The target is a DUF3558 domain-containing protein from Actinomycetospora, possibly a single domain of it: MSLRPAAPALLLAIVLTSCSAQDSQVPAPRPMNERHGAPPISSPRDVTGFTTDPCNALLTEAQLGALGFDDVGRTSAVESTGEPSCEWGGRNSRQALDVVVVSRRDVLVDTYRVRLFAVFEPVEIGGLPAVREQSYMGSISCTITVGTADGQGLVTNYSELDGGQADDPCGRGQRAAEQMVANLPPLQK

The starting design is a 92-residue minibinder: MSFKVVSYRMREGMPADMPEVFVQPDDSDKRLQVMAYAMNDEDEEIQELKGAVLVDGEWYLITFEIDADDYDELDEISDMELKIVEVKLVED

Folding the sequences together gives this model.
Amino acid sequence: MSLRPAAPALLLAIVLTSCSAQDSQVPAPRPMNERHGAPPISSPRDVTGFTTDPCNALLTEAQLGALGFDDVGRTSAVESTGEPSCEWGGRNSRQALDVVVVSRRDVLVDTYRVRLFAVFEPVEIGGLPAVREQSYMGSISCTITVGTADGQGLVTNYSELDGGQADDPCGRGQRAAEQMVANLPPLQK
Amino acid sequence: MSFKVVSYRMREGMPADMPEVFVQPDDSDKRLQVMAYAMNDEDEEIQELKGAVLVDGEWYLITFEIDADDYDELDEISDMELKIVEVKLVED
Repeated sequence: MSLRPAAPALLLAIVLTSCSAQDSQVPAPRPMNERHGAPPISSPRDVTGFTTDPCNALLTEAQLGALGFDDVGRTSAVESTGEPSCEWGGRNSRQALDVVVVSRRDVLVDTYRVRLFAVFEPVEIGGLPAVREQSYMGSISCTITVGTADGQGLVTNYSELDGGQADDPCGRGQRAAEQMVANLPPLQK
Repeated sequence: MSFKVVSYRMREGMPADMPEVFVQPDDSDKRLQVMAYAMNDEDEEIQELKGAVLVDGEWYLITFEIDADDYDELDEISDMELKIVEVKLVED
């Protein structure tokens, strides 16, 4: 009915968050490699303080401005998991950025296990293991999953909404993820 | 495992290549949300999408297809236009 102007309701992390872990074994188990190639996290950072208001805590107004965003963001949650999220970018913006704060599953390990996207590029962000992913080479979107601690991470997506650009969505997404990681405190056990 | 599409929608304000798809396993009445992603660019006559879903501890990759002209008109569609063409169990 309505062809209307709502901001994105759900984030890319939904496919990875429908169930964070199952402990039941099935006919084709892989118990020998619990991390599926995901690197260990040697300098963990804590996302649990960012679950209440990710729009006001993960990026400051100055950081958002440097990234090209002039809005305060919209707080939301992943429909299937309740994981808190923020979405930046407006109706007239050329770009969108969103982030999901993952505090109850090892999202980096899930990303390594599933390998959903055709482009899968391991990188390091702020000393943390991460993966840049695109559904195909040249996509206008880039998803970056950062393993911040055991059972924690951030999932970002950066997109160019006006399409057709030879720009660098993964590079832009990575600059955003670097700023978010810089705002995370070290994990205190 | 087999699934059917029960609904899907386009998300406004995001790239058209990332629709929300809801599937149901044939042996269950559970509706499962799949974020599907376009696996080819807009030049193809058939749009191919892929997503992943976790069921009973196993990840399944689901491949969908739709005619690109039908895809471009989507705001709300029936399950008959987005077809599941492959389901693969994810190996360790």

The site spans a target helix bearing Asp110, Arg113 and Val114, loops bearing Glu79, Leu116, Phe117 and Ser135, and nearby strands. The starting binder also touches the target's N-terminal stretch, including Val15 and Ser18. Every structure and binding outcome here comes from computation, and none has been measured.

Problem: What happens when the binder takes Tyr37Ile in a loop and Trp59Asp in strand 5?

Solution: The variant underperforms the starting design in silico. Ile37 keeps the tyrosine's packing on the target's Leu116 and Phe117 and reaches Ser135 as the pose shifts. Asp59 forms a salt bridge with target Arg113 but gives up the tryptophan's packing on Val15, Leu16 and Val114. A charge pair may be poor compensation for a broad nonpolar surface, though neither swap can be blamed alone.

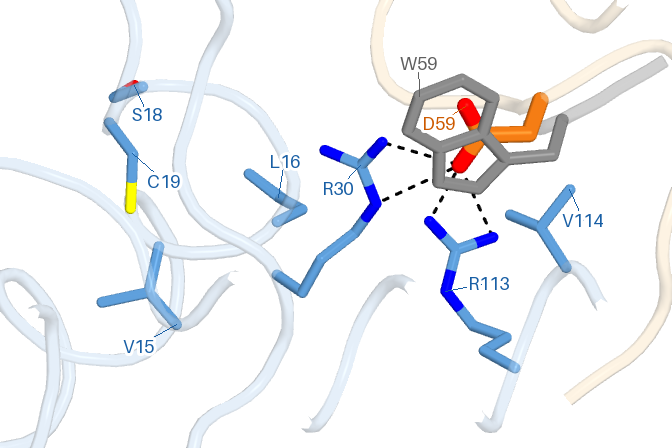
Trp59Asp near target Val15, Leu16, Arg113 and Val114, with the old side chain gray, the new one orange and target residues blue. These views use one predicted model apiece and draw its polar contacts as dashes; the text counts only contacts that most of the models share.

Problem: How does Val53Thr, in binder strand 4, fare?

Solution: It brings a large predicted loss, and no reliable pose emerges. Val53 only grazes target Val15, so its contacts do not explain this. Threonine puts a hydroxyl in place of a methyl group, which might disturb the binder's own packing.

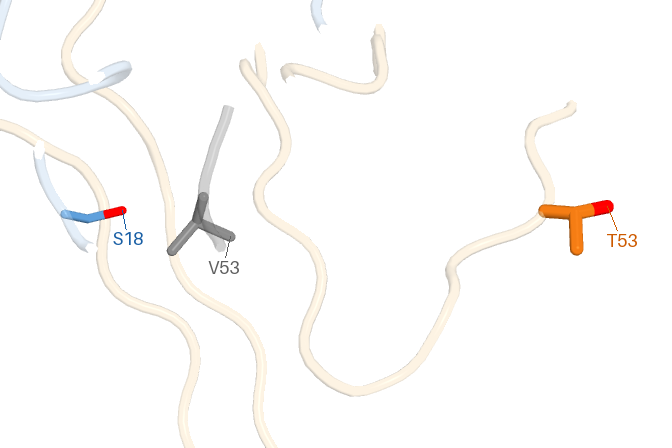
Val53Thr near target Ser18, with the variant laid onto the earlier design's pose.

Problem: What does the larger ring of Tyr37Trp do in the binder's loop?

Solution: Predicted binding is about unchanged. Tyrosine packs on target Leu116 and Phe117, whereas tryptophan merely brushes them and Ser135. The pose shifts and binder Leu32 gains packing on target Ser80, perhaps offsetting the looser fit. The swap is not kept.

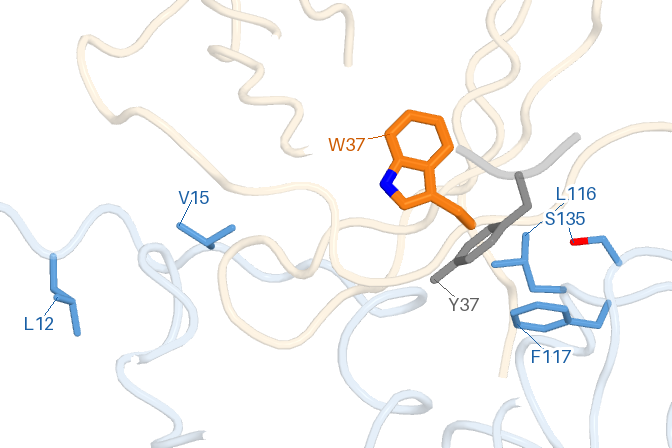
Tyr37Trp beside target Leu116, Phe117 and Ser135.

Problem: And what of a polar side chain there, Tyr37Gln?

Solution: This variant is computed to be level with the start. Gln37 loses target Leu116 but packs on Phe117 and Ser135, hydrogen bonding to the latter. In the shifted pose, binder Val90 also meets target Val114. The position seems able to trade some nonpolar contact for polar contact, but Tyr37 stays.

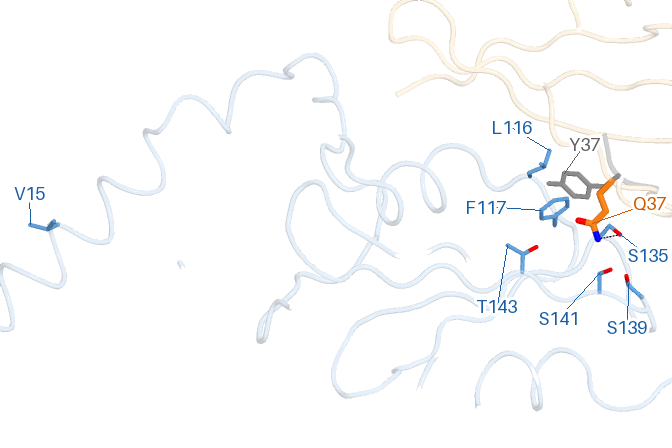
Tyr37Gln among target Leu116, Phe117 and Ser135.

Problem: What follows from Asp41Met, in a binder loop?

Solution: There is no appreciable predicted gain or loss. Although the pose moves, neither side chain holds a steady contact with the target, so the methionine has no evident partner for its nonpolar surface. The starting design remains the best design so far.

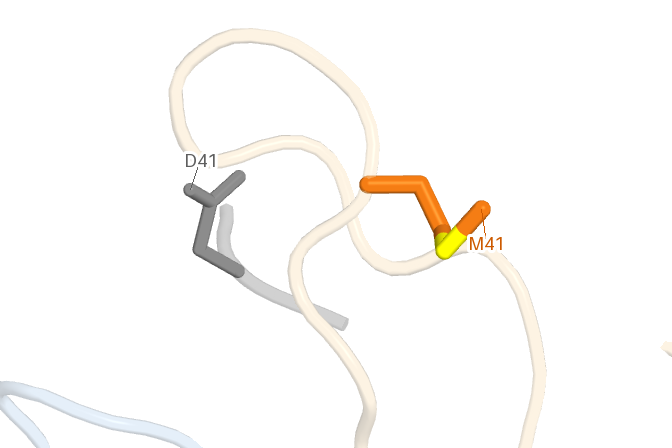
Asp41Met, with the old binder laid onto the new pose and no target residue close enough to draw.

Problem: How does the complex respond to Leu54Glu, in binder strand 4?

Solution: The swap is predicted to stabilize the complex and is carried forward. Leu54 hydrogen bonds to target Ser18 through its backbone, while Glu54 both hydrogen bonds to that serine and packs against it. A carboxylate is a plausible partner for a hydroxyl. The pose also shifts, bringing binder Met39 onto target Leu116, so the benefit may not be purely local.

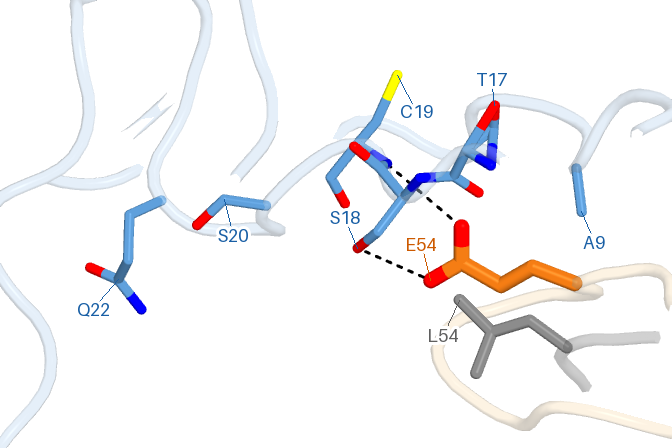
Leu54Glu near target Thr17, Ser18 and Cys19.

Problem: What comes of pairing the binder loop swaps Asp41Met and Val90Ala?

Solution: The pair is predicted to bind worse than the best design so far. Position 41 now packs on target Tyr136 with either side chain. Val90 packs on target Arg113, which the shorter alanine hardly reaches, and binder Leu61 loses target Val114 and Leu116 as the pose shifts. Since Asp41Met was neutral earlier, Val90Ala is the likelier cause, although that comparison used a different background.

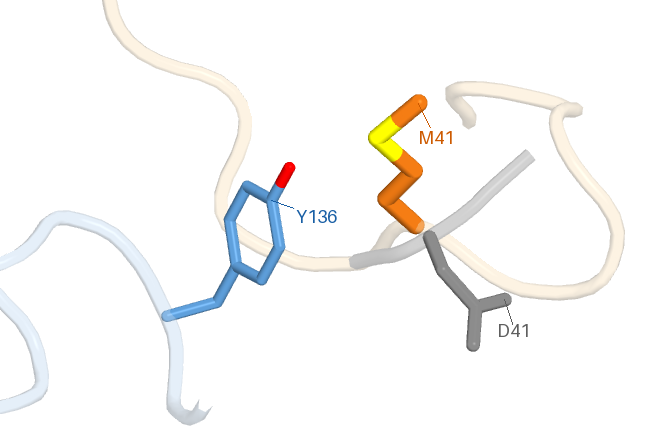
Asp41Met beside target Tyr136, with the old binder laid onto the new pose.

Problem: What is the effect of Glu20Leu in binder strand 2 together with Met39Gln in a loop?

Solution: The variant outperforms in silico, and both swaps join the best design so far. Position 20 has no steady target contact before or after. Met39 packs on target Leu116, Phe117 and Ser135, whereas Gln39 uses its amide to hydrogen bond to Ser135.

The pose shifts, with binder Met14 gaining packing on target Asp98, binder Gln33 packing on Val78 and binder Asp17 hydrogen bonding to Ser141. Binder Asp41 loses its packing on Tyr136. The wider rearrangement may explain the gain, and neither swap can be credited separately.

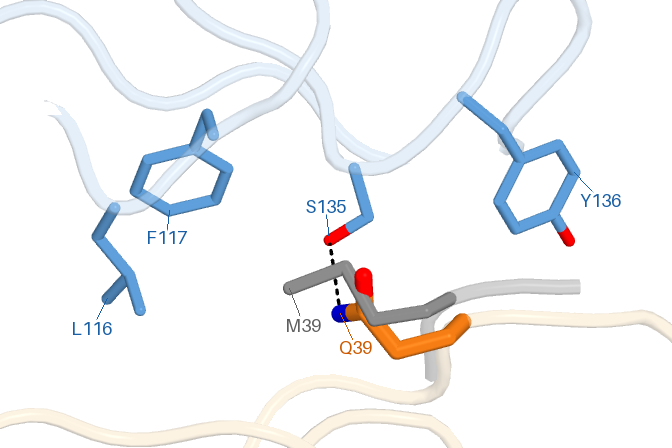
Met39Gln near target Leu116, Phe117, Ser135 and Tyr136.

Problem: How does a positive charge in the binder's loop, from Tyr37Arg, compare?

Solution: It is computed to be unfavorable. Arg37 keeps target Phe117 and hydrogen bonds to Thr143 but leaves Leu116, while binder Gln33 loses its packing on target Val78 and Glu79. Glutamine also left Leu116, at no overall cost in an earlier design, so the charge or the disturbance around Gln33 may matter more.

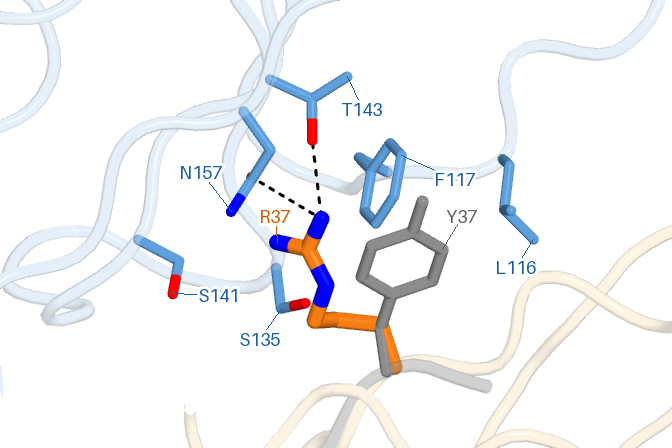
Tyr37Arg among target Leu116, Phe117 and Thr143.

Problem: What does Ala52Glu do in binder strand 4?

Solution: It is predicted to destabilize the complex severely, leaving no trustworthy pose. Ala52 lightly touches target Val114 and Leu116. A longer, charged side chain probably finds neither room nor a polar partner against these nonpolar residues.

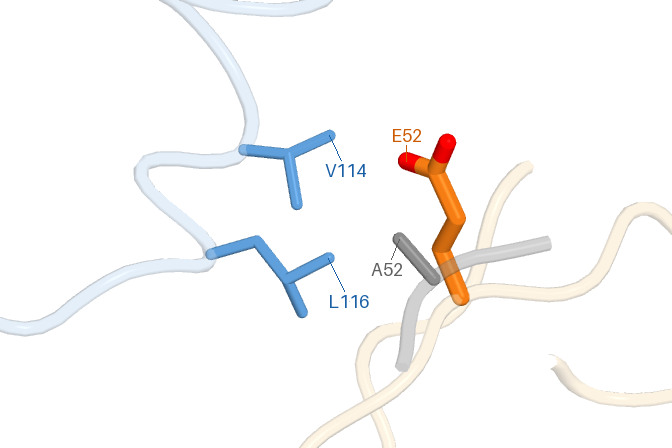
Ala52Glu beside target Val114 and Leu116.

Problem: Where do Leu32Ile in binder strand 3 and Asp41Thr in a loop lead?

Solution: Predicted binding holds roughly steady, and neither swap is kept. Both leucine and isoleucine just skim target Ser80, and Thr41 drops the aspartate's faint contact with Tyr136. Binder Asn40 gains packing on Tyr136, but binder Asp17 loses its hydrogen bond to Ser141 and Gln33 loses Val78. These changes may cancel out.

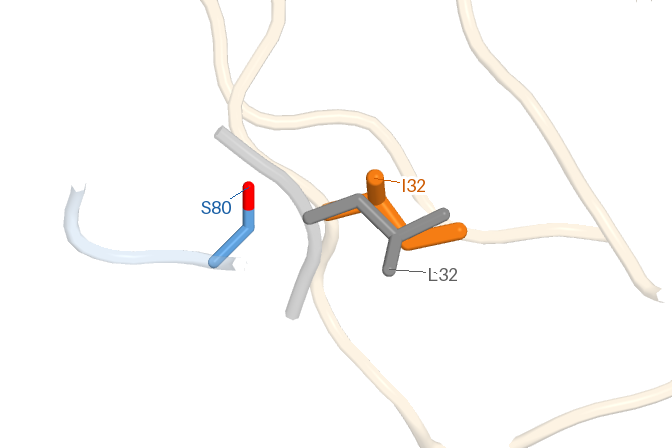
Leu32Ile beside target Ser80.

Problem: What results from Phe22Val, in binder strand 2?

Solution: The variant is predicted to bind far worse. Phe22 packs on target Glu79, while the smaller valine makes no steady contact. The pose shifts, and although binder Asp41 gains Tyr136, binder Met14 loses target Ala96 and Asp98, and Asp17 loses its bond to Ser141. The ring seems to help hold the binder in position.

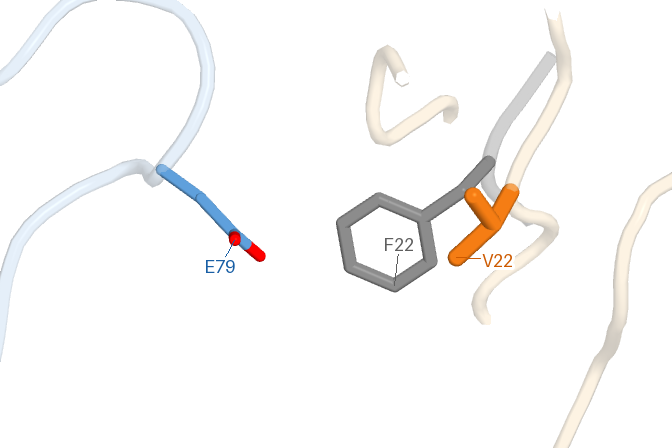
Phe22Val beside target Glu79.

Problem: How does Trp59Tyr, a change of aromatic ring in binder strand 5, perform?

Solution: The result is a predicted loss. Trp59 packs on Asp110, Arg113 and Val114 of the target helix. Tyr59 retains the latter two and hydrogen bonds to Asp110 instead, while binder Gln33 loses target Val78. As in the variant containing Asp59, a new polar interaction does not appear to replace tryptophan's broad surface.

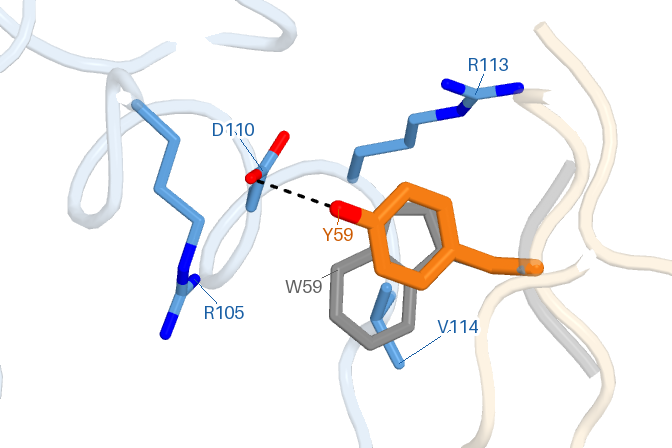
Trp59Tyr against target Asp110, Arg113 and Val114.

Problem: What happens with Gly51Ser, in binder strand 4?

Solution: The variant underperforms in silico. Both residues make only glancing contact with target Leu116, but the pose shifts. Binder Arg11 loses its salt bridge to target Asp98, Met14 loses packing on the same residue, and Gln33 loses Val78. Glycine may allow a close fit or backbone shape that serine disturbs.

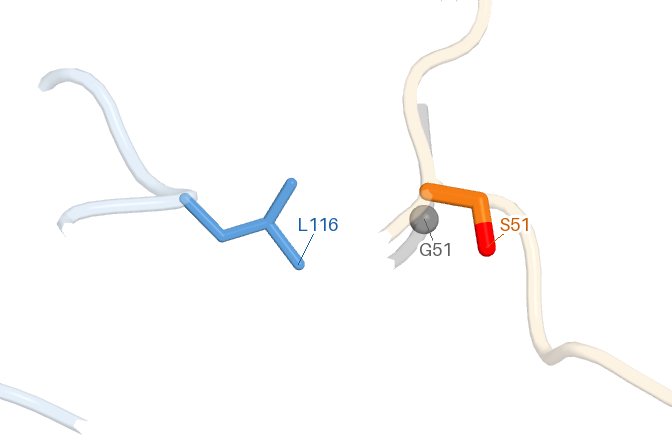
Gly51Ser beside target Leu116.

Problem: What does Asp41Gln bring to the binder's loop?

Solution: It is computed to be favorable and enters the best design so far. Asp41 scarcely touches target Tyr136 and Gln41 has no steady contact, but neighboring binder Asn40 gains packing on that ring. The effect may be indirect, and the contacts do not fully explain it. Simply removing the charge seems insufficient, since variants with methionine or threonine here show no predicted gain.

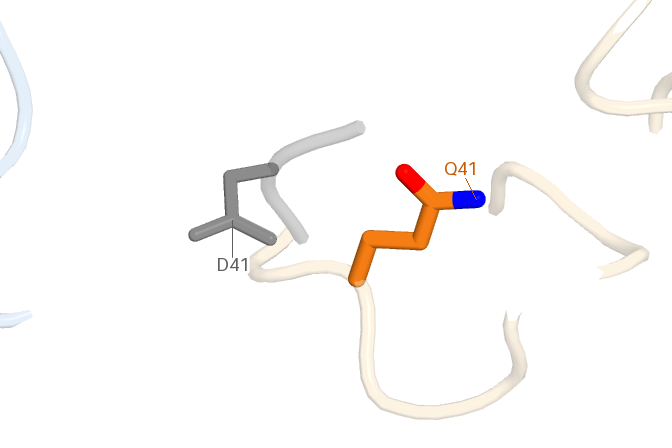
Asp41Gln, with the old binder laid onto the new pose and no target residue near enough to draw.

Problem: How do Gln33Thr in binder strand 3 and Asn40Leu in a loop fare together?

Solution: They produce a large predicted loss. Gln33 packs on target Val78 and Glu79 and hydrogen bonds to the Glu79 backbone. The shorter Thr33 packs on Glu79 and Ser80 without that bond. Leu40 packs on target Tyr136, as asparagine does. The pose shifts, costing binder Arg11 its salt bridges to Glu87 and Asp98, and binder Asp17 its packing on Ile140. Position 33 is the likelier cause, but neither swap is tested alone.

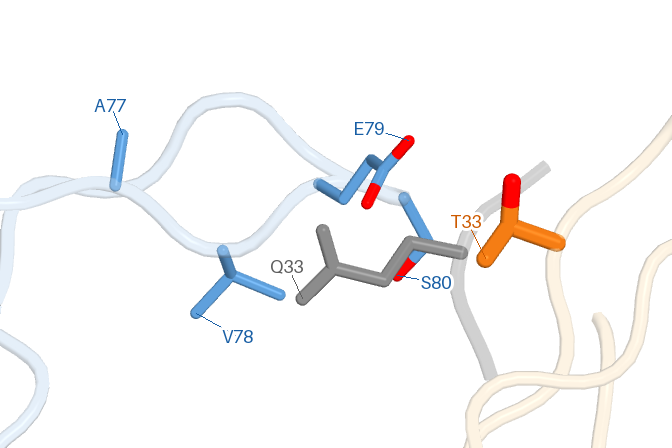
Gln33Thr near target Val78, Glu79 and Ser80.

The best design overall carries Glu20Leu, Met39Gln, Asp41Gln and Leu54Glu, and is predicted to bind far better than the start, with a confidently modelled interface: MSFKVVSYRMREGMPADMPLVFVQPDDSDKRLQVMAYAQNQEDEEIQELKGAVEVDGEWYLITFEIDADDYDELDEISDMELKIVEVKLVED

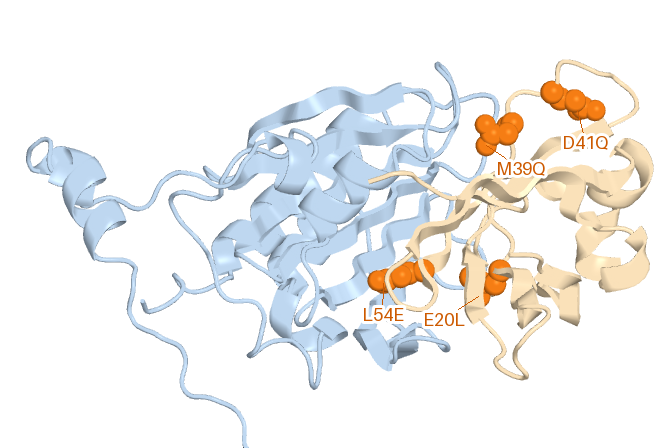
The whole final complex, with the target pale blue, the binder pale orange and side chains that differ from the start as orange spheres.

For this target, the predictions favor nonpolar cover for the helix and adjoining loop. Binder Trp59 supplies a broad ring over target Asp110, Arg113 and Val114, supported by Val90 and Leu61. Binder Tyr37 covers Leu116 and Phe117, though tryptophan and glutamine are tolerated in the starting design. Around target Glu79, the predictions favor a large ring at binder position 22 and a glutamine at 33 that reaches the target backbone.

Charge pairs extend the modelled interface, joining binder Arg11 to target Glu87 and Asp98, binder Glu12 to Arg91, and binder Arg31 to Glu79. Binder Met14, Pro15, Asp17, Met18 and Asn40 add packing. None of these positions is varied on its own.

The retained swaps may work largely by adjusting the pose. Leu20, Gln39 and Gln41 are not among the final design's main contacts, and Glu54 ends up near the like-charged target Asp110, so its earlier bond to Ser18 is no firm guide.

The predictions argue against shrinking binder Phe22 or Trp59, placing arginine at 37, or putting larger or more polar side chains at Gly51, Ala52 and Val53. Less certainly, they discourage shortening Gln33 or Val90. A newly formed hydrogen bond or salt bridge is best judged against the packing it displaces across the whole interface.